Researcher: A tryptophan on a helix marks this site on the target, an anaerobic benzoate catabolism transcriptional regulator from Roseobacteraceae. The binder is a 122-residue nanobody, numbered sequentially rather than by an antibody scheme.

The target: MTHHADIHVGKRIRHHRWLKGVTQQQLAEAVGIKFQQIQKYETGANRVSASRLWDIAATLDIPVAHFFDGIEDGAAPRQDVDSKDEAQLVADFRRLAKHQKTALRNVQSAILEVSF

The starting binder: EVQLVESGGGLVQPGGSLTLSCAASGSISRINATAWYRQAPGKKRELVAGIFRDGDIYYMDSVKGRFTISRDNAKNSVYLQMNSLRAEDTAVYYCAALVRLSPGSTDLTAYWGQGTLVTVSS

Predicted structure:
């Protein structure tokens, strides 16, 4: 199963490579891999290691962070949570004491029993 | 092939606005991305903004929030709205259409316009 982040990063690699006028073969040669690996990166079929992504960013002369632009604005998040609001809820829950977690679960249960 | 006509350049004061237009004709169905580049005298050409067939958009860091790229498919045109212009934005602006190198290729080649001059000066 292909991860959302791998698809997003792959698309950004392809788009930046296009804007810089670089072919898949040229990029592959610059980072020392087969061009089929570049093809798989760009579709999200292979995950890109951090060190490989750094080398690609250096080759394209862009900050590595640009490959992640818009990732939060994209569709589904797919860690264990679906949205920024859900991620924040998980983070806040983890910071709660045990009795606070219990109280929150009781409120959640009561809310879920409400019908429209 | 693809022909591009840029327009909208001119002289403007700092803080002013201009809209650049890039009208495409010819084999336009093959365009995968349209981008604006600029070149100031004695400087390297630099990528300013791009818009892709799938709607994805790129801006260079220094123009984010000031420039907006958009596309009108009915007119086969791409626009660059430039607001809050600064002296460092002075350059010849080039539109480029990025077209597949060959059918089925994932590599693109560029067709360039002749450029339009933007001068930001008090």
């Amino acid at each position: 199963m292909t991860h959302h982040a791998d698809i997003h990063v792959g698309k950004r690699i392809r788009h930046h490579r296009w804007l810089k006028g670089v072919t898949q073969q040229q990029l592959a040669e610059a980072v020392g891999i087969k061009f089929q690996q570049i093809q798989k990166y760009e579709t999200g079929a292979n995950r890109v290691s951090a060190s490989r992504l750094w080398d690609i960013a250096a080759t394209l002369d862009i900050p590595v962070a640009h490959f992640f632009d818009g990732i939060e604005d994209g569709a589904a998040p797919r860690q264990d949570v679906d949205s920024k609001d859900e991620a924040q809820l998980v983070a806040d829950f983890r910071r709660l004491a045990k009795h606070q977690k219990t109280a929150l679960r009781n409120v959640q249960s009561a809310i879920l029993e409400v019908s429209f | 092939e693809v022909q591009l006509v840029e327009s909208g350049g001119g002289l403007v004061q700092p803080g002013g606005s201009l809209t650049l237009s890039c009208a495409a004709s010819g084999s336009i169905s093959r365009i995968n991305a349209t981008a604006w580049y600029r070149q100031a005298p004695g400087k390297k050409r630099e990528l300013v903004a791009g818009i892709f067939r799938d709607g994805d958009i790129y801006y260079m860091d220094s123009v984010k929030g000031r420039f907006t790229i958009s596309r009108d498919n009915a007119k086969n045109s791409v626009y660059l709205q430039m607001n809050s212009l600064r002296a460092e934005d002075t350059a010849v602006y080039y539109c480029a259409a990025l077209v597949r190198l060959s059918p089925g290729s994932t590599d693109l080649t560029a067709y360039w316009g002749q450029g339009t001059l933007v001068t930001v000066s008090s």

Modeller: All structures and effects on binding here are computed estimates, untested by experiment. Each candidate is made from and compared with the reference, meaning the best design so far.

Researcher: In the binder's CDR2, Phe52 rests against target His15, Trp18 and Leu19. Does p.Phe52Gly show enhanced predicted affinity over the reference?

Modeller: No, greatly diminished, and the complex has no reliable pose. Glycine has no side chain, so it probably leaves a gap where one ring covered three target residues.

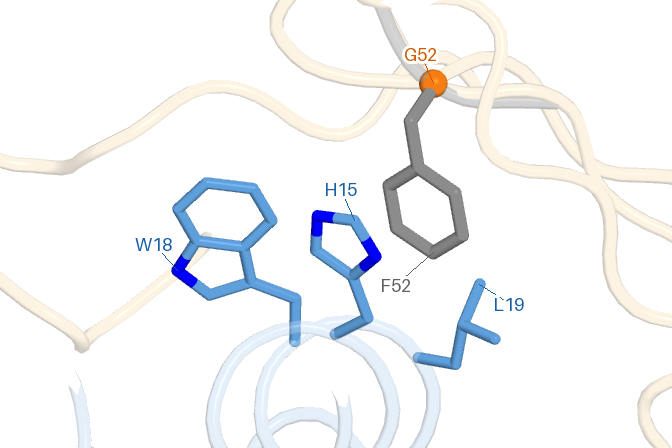
The p.Phe52Gly swap on the reference pose, with the old side chain gray, the new residue orange, and target His15, Trp18 and Leu19 blue. Throughout, dashed lines are the polar contacts of just the one model drawn; only those that persist from model to model count as bonds in the text.

Researcher: Leu108 in CDR3 leans on target Trp18. What is the expected outcome of p.Leu108Asp?

Modeller: Likely severely impaired, with no trustworthy placement of the binder. A carboxylate pressed against the indole ring would presumably give up water and gain little in return.

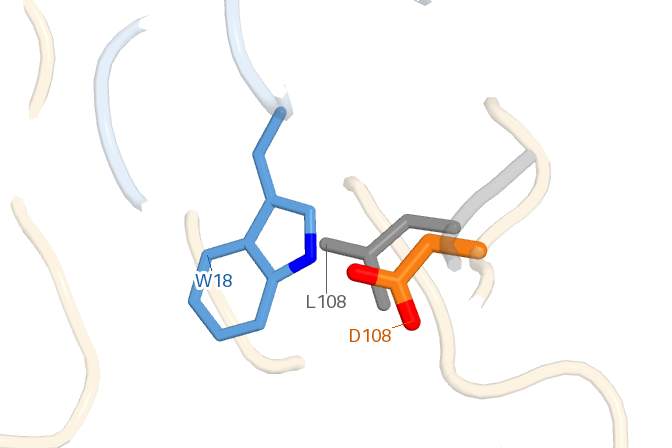
The p.Leu108Asp swap beside target Trp18.

Researcher: Thr106 in CDR3 touches target Arg14, hydrogen-bonds to Gln24, and makes backbone hydrogen bonds with Arg17 and Trp18. Is p.Thr106Tyr likely to harm binding?

Modeller: Yes, it is predicted to be very harmful. No dependable pose emerges, but the large ring may not fit where the loop runs close to the target helix.

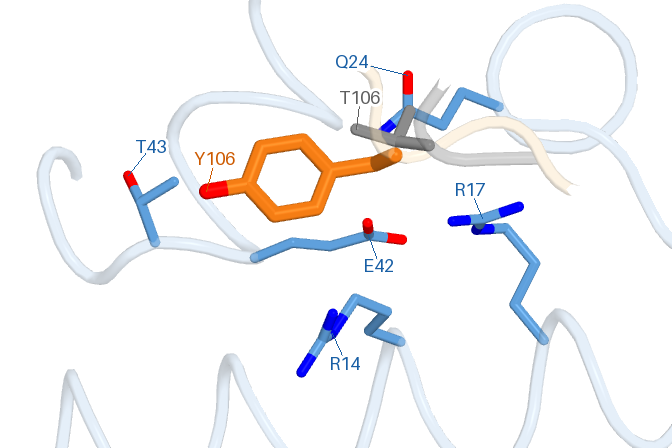
The p.Thr106Tyr swap among target Arg14, Arg17, Gln24, Glu42 and Thr43.

Researcher: Tyr58 in CDR2 lies against target His16 and Leu19. What would you anticipate from p.Tyr58Phe?

Modeller: A steep decline in predicted binding, with the pose uncertain. Only the hydroxyl is removed, which suggests a polar role that those packing contacts do not reveal.

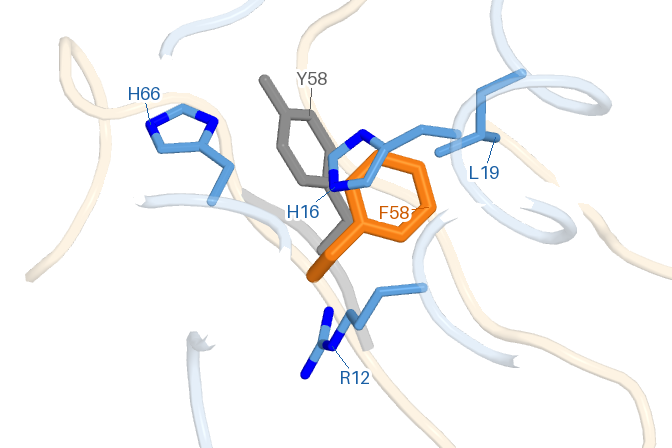
The p.Tyr58Phe swap on the reference pose, with target Arg12, His16, Leu19 and His66.

Researcher: Asp107 in CDR3 forms a salt bridge with target Arg17, touches Thr23 and hydrogen-bonds to the backbone of Gln24. Does p.Asp107Tyr enhance modelled affinity?

Modeller: No, it falls sharply, and no convincing complex forms. Tyrosine cannot supply the negative charge, and is probably too long to keep the backbone bond.

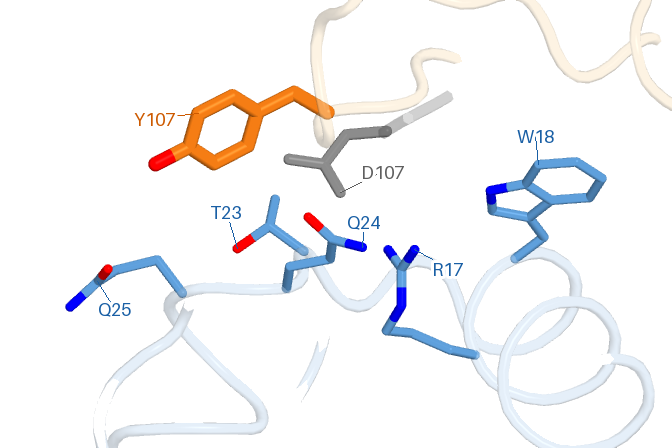
The p.Asp107Tyr swap on the reference pose, near target Arg17, Thr23 and Gln24.

Researcher: Ala35 in CDR1 only grazes target Leu19. Give me the expected outcome of p.Ala35Ile.

Modeller: Likely much impaired, without a reliable pose. Light contact need not mean spare room, and branched isoleucine may crowd that leucine or the binder's own neighbouring residues.

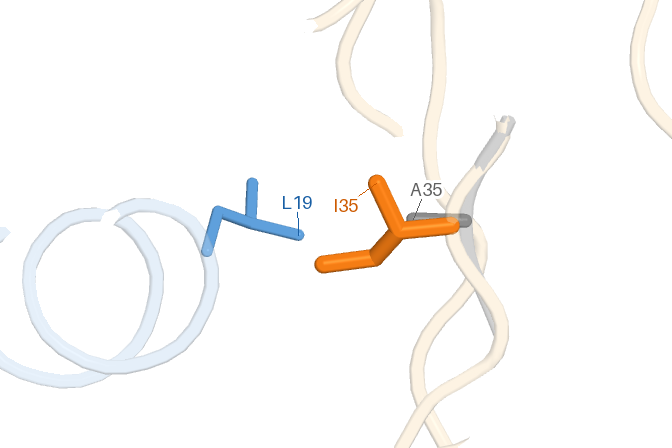
The p.Ala35Ile swap on the reference pose, beside target Leu19.

Researcher: At that same lightly touching alanine, is p.Ala35Met likely to be harmful?

Modeller: Yes, strongly so in the prediction, and the placement is again unclear. A flexible chain fares badly just as a branched one does, so size is the probable problem.

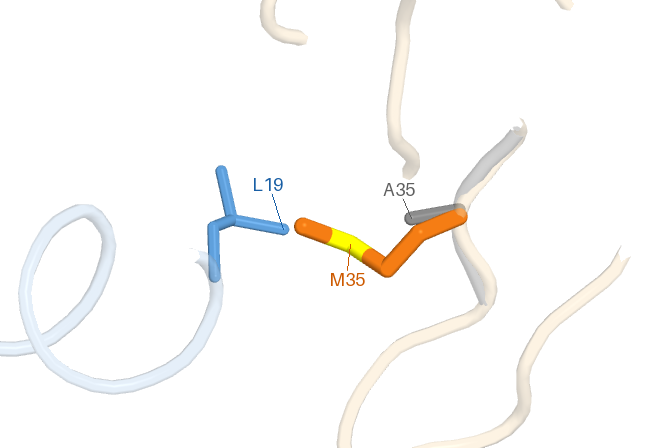
The p.Ala35Met swap on the reference pose, beside target Leu19.

Researcher: Back at binder Tyr58, which covers target His16 and Leu19, what would you anticipate from p.Tyr58Leu?

Modeller: A large predicted decline, with no settled pose. Leucine is hydrophobic but lacks both ring and hydroxyl. Taken with phenylalanine, it suggests that nonpolar bulk alone is not enough here.

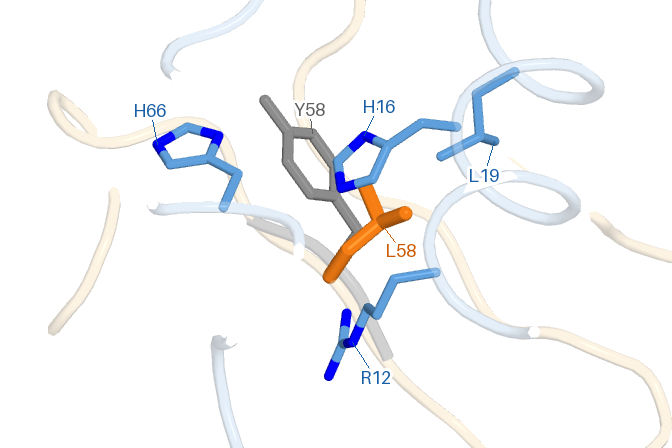
The p.Tyr58Leu swap on the reference pose, with target Arg12, His16, Leu19 and His66.

Researcher: Binder Asp107 pairs with target Arg17. Does p.Asp107Asn show enhanced computed affinity?

Modeller: No, greatly diminished, and the binder cannot be placed with confidence. Asparagine keeps roughly the same shape and can still hydrogen-bond, which points to the lost charge.

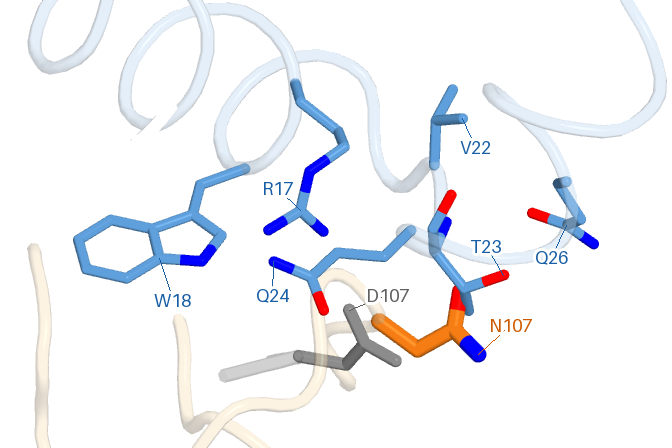
The p.Asp107Asn swap on the reference pose, near target Arg17, Thr23 and Gln24.

Researcher: And the expected outcome of p.Asp107Ser, at the same salt bridge?

Modeller: Likely severely impaired, also without a credible pose. Large, similar-sized and small neutral residues all lose, so the carboxylate itself seems to be what this spot needs.

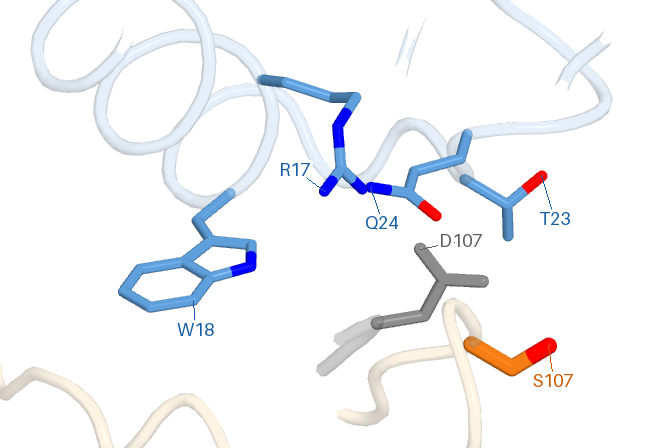
The p.Asp107Ser swap on the reference pose, with target Arg17, Trp18, Thr23 and Gln24.

Researcher: Arg100 in CDR3 makes no consistent contact with the target. Is p.Arg100Pro likely to harm binding?

Modeller: No, it is predicted to be beneficial, and this candidate becomes the reference. Proline has no consistent contact here either, so contacts do not explain the gain. Its ring restricts the backbone and may hold the loop in a useful shape.

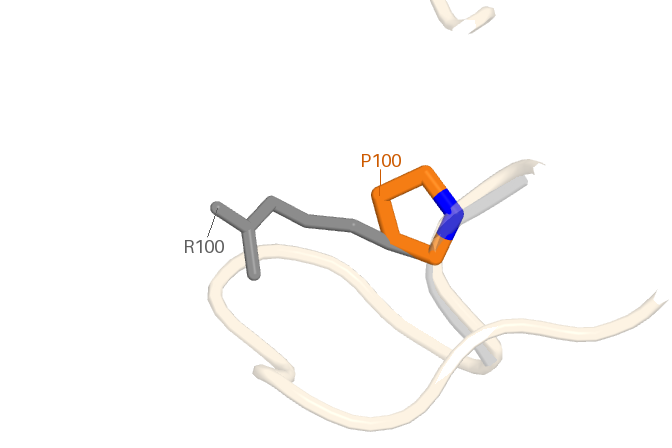
The p.Arg100Pro swap, with no target residue near enough to draw.

Researcher: With Pro100 kept, what would you anticipate from p.Leu108Trp, where the binder's leucine meets target Trp18?

Modeller: A decline in predicted binding. The pose moves, and the new ring touches target Trp18, Gly21, Val22 and Thr23. Binder Asp56 gains a salt bridge to target Lys11, while binder Tyr58 gains contact with target Arg12 and a hydrogen bond to His15. These additions do not explain the loss, though accommodating the ring may strain the loop.

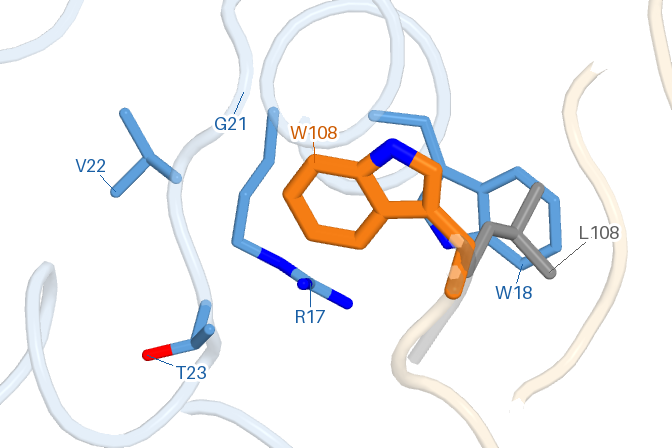
The p.Leu108Trp swap, old binder overlaid on the new pose, with target Trp18, Gly21, Val22 and Thr23.

Researcher: Does p.Leu108Phe, at that same contact with target Trp18, enhance predicted affinity?

Modeller: No, it is diminished. Phenylalanine touches target Trp18 and reaches Gly21, yet the extra contact again fails to help. An aromatic side chain is perhaps too bulky for this position.

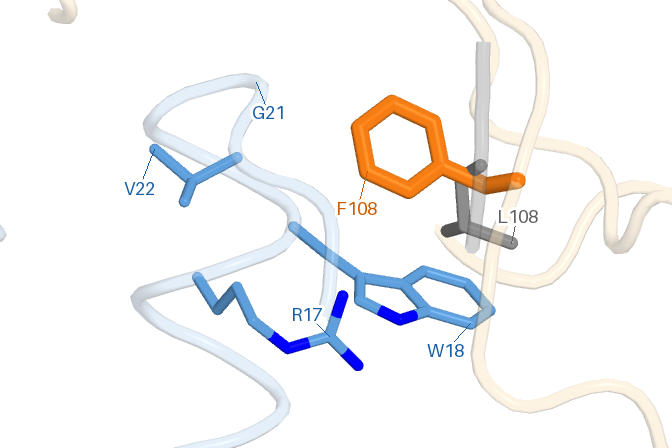
The p.Leu108Phe swap with target Arg17, Trp18, Gly21 and Val22.

Researcher: Binder Thr106 has its contacts with target Arg14 and Gln24, plus its backbone bonds. What is the expected outcome of p.Thr106Ala?

Modeller: Likely improved, so Ala106 joins Pro100 in the reference. The binder repositions, giving up target Arg14 and Gln24 at this residue but keeping the backbone hydrogen bonds to Arg17 and Trp18. Those bonds may be what matters, with a small side chain letting the loop sit more comfortably.

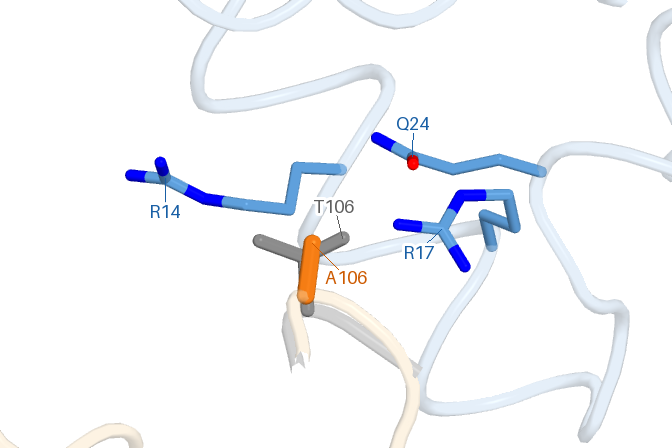
The p.Thr106Ala swap with target Arg14, Arg17 and Gln24.

Researcher: Binder Ala106 now holds target Arg17 and Trp18 through backbone bonds alone. Is p.Ala106Trp likely to be harmful?

Modeller: Yes, harmful in the prediction. Those bonds survive in a shifted pose, and the indole reaches target Gln24, Gln39 and Thr43. As with tyrosine, bulk here seems to cost more than any added surface repays.

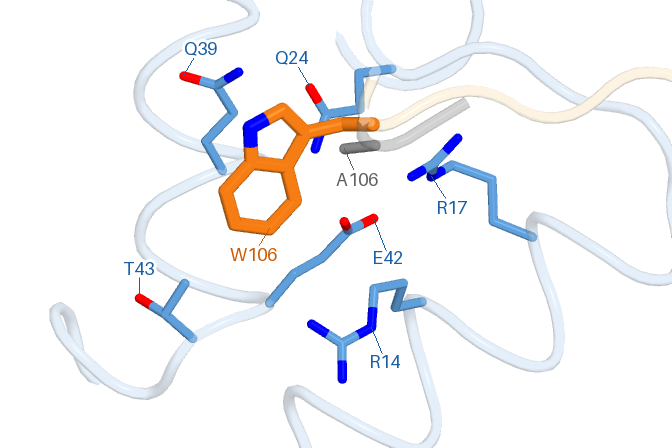
The p.Ala106Trp swap near target Arg17, Gln24, Gln39 and Thr43.

Researcher: Binder Leu108 still sits against target Trp18. What would you anticipate from p.Leu108Pro?

Modeller: A predicted improvement, and Pro108 is carried forward. It touches target Trp18 and Gly21, and the pose adjusts. In CDR2, Ile51 now meets target Gln79, Asp54 gains a backbone hydrogen bond with target Arg78, and Gly55 pairs backbone to backbone with target Gln79, although Asp56 loses its hydrogen bond to target His15. A compact, rigid residue may seat CDR3 so that CDR2 can reach this target loop.

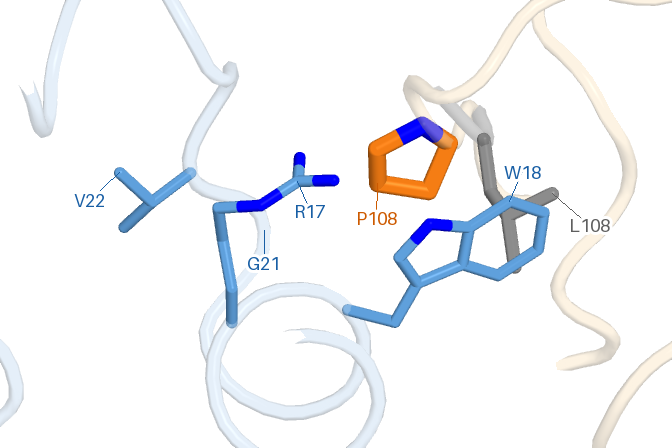
The p.Leu108Pro swap, old binder overlaid on the new pose, with target Arg17, Trp18, Gly21 and Val22.

Researcher: Gly50 in CDR2 just brushes target Leu19. Does p.Gly50His show enhanced modelled affinity?

Modeller: No, greatly diminished. Histidine does press on that leucine, but the binder shifts. Its Phe52 loses target Trp18, its Ile51 loses target Gln79, and its Asp54 loses the backbone bond with target Arg78. The added side chain probably acts as a wedge where glycine leaves room.

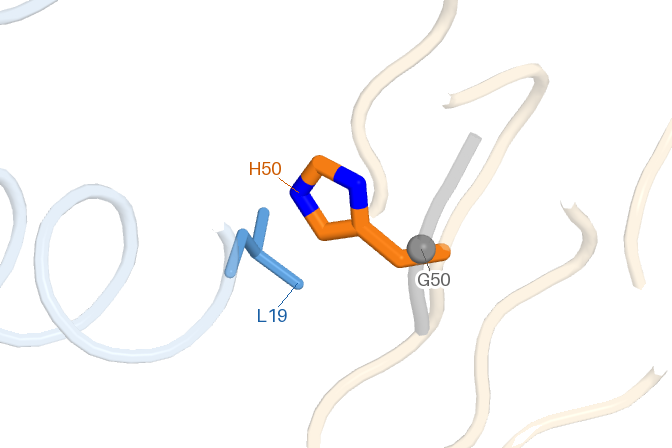
The p.Gly50His swap beside target Leu19.

Researcher: Binder Pro108 contacts target Trp18 and Gly21. Give me the expected outcome of p.Pro108Phe.

Modeller: Likely severely impaired, although phenylalanine touches the same two residues. Binder Asp56 regains its bond to target His15 and binder Ala106 meets target Gln24, but the three CDR2 contacts with target Arg78 and Gln79 that arrived with proline disappear. That supports the idea that proline acts by positioning the rest of the binder.

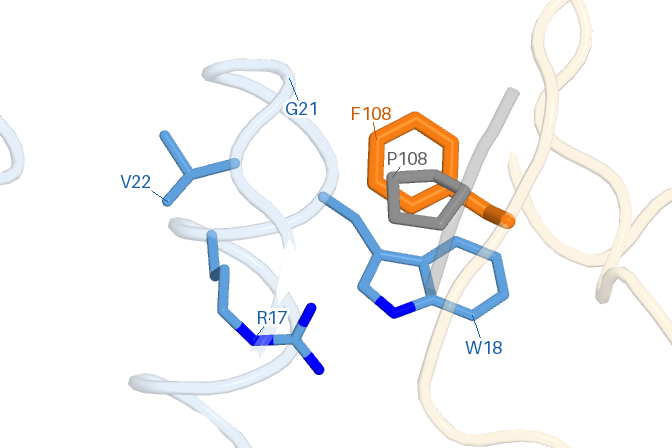
The p.Pro108Phe swap with target Arg17, Trp18, Gly21 and Val22.

Researcher: Asn32 in CDR1 lies against target Trp18. Is p.Asn32Glu likely to harm binding?

Modeller: No, it is predicted to be about neutral, and the reference keeps asparagine. Glutamate retains the contact, and binder Ala106 gains one with target Gln24. Binder Asp56 and Tyr58 lose their salt bridge and hydrogen bond to target Arg12, and binder Asn73 loses a backbone bond with target Asp82. The contacts do not explain why those losses cost so little.

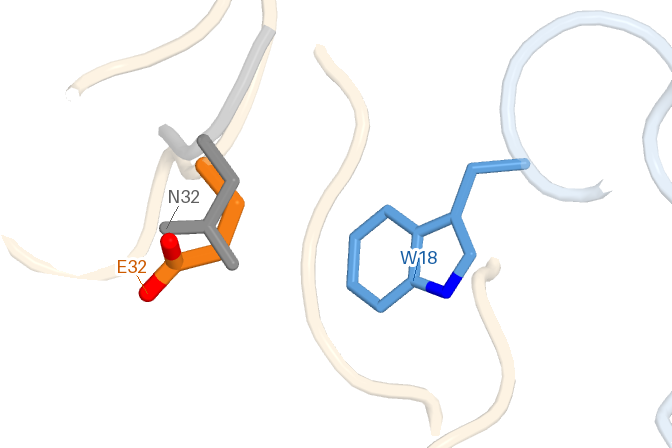
The p.Asn32Glu swap beside target Trp18.

Researcher: Which design ranks best overall?

Modeller: The one carrying p.Arg100Pro/p.Thr106Ala/p.Leu108Pro. It is predicted to bind far better than the start, with a confidently modelled interface.

Its sequence: EVQLVESGGGLVQPGGSLTLSCAASGSISRINATAWYRQAPGKKRELVAGIFRDGDIYYMDSVKGRFTISRDNAKNSVYLQMNSLRAEDTAVYYCAALVPLSPGSADPTAYWGQGTLVTVSS

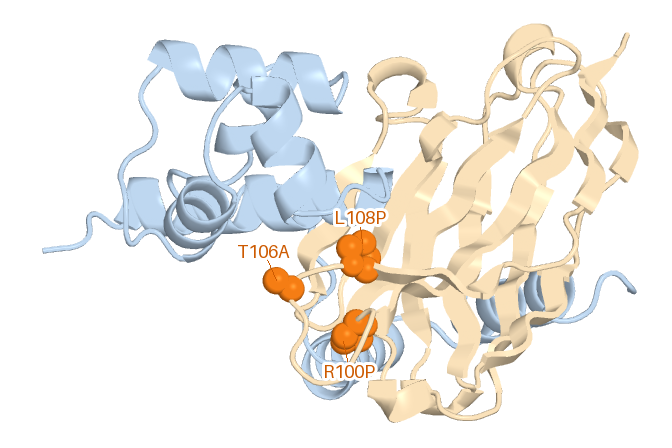
The whole final complex, with the target pale blue, the binder pale orange, and side chains that differ from the start as orange spheres.

Researcher: So what does this target want from a binder?

Modeller: The predictions favor a close, largely hydrophobic cover over target Trp18 and Leu19. Binder Phe52 and Leu98 touch both, while Asn32, Pro100 and Pro108 gather around the tryptophan in the final design. They also favor tyrosine at binder position 58, whose final hydrogen bonds to target Arg12 and His15 may explain why phenylalanine and leucine are poor substitutes.

Around that core, they favor acidic side chains facing the target's basic ones. The best-supported case is binder Asp107 with target Arg17. Binder Asp54 also pairs with target Lys11, and binder Asp56 with target Lys11, Arg12 and Arg78, while the CDR2 backbone bonds to target Pro77 and Gln79, though no swap tests these directly.

In the binder, the predictions favor proline at 100 and 108 and small residues at 35, 50 and 106. They argue against removing the ring at 52, neutralizing 107, putting aspartate or an aromatic ring at 108, and adding bulk merely to touch more of the target.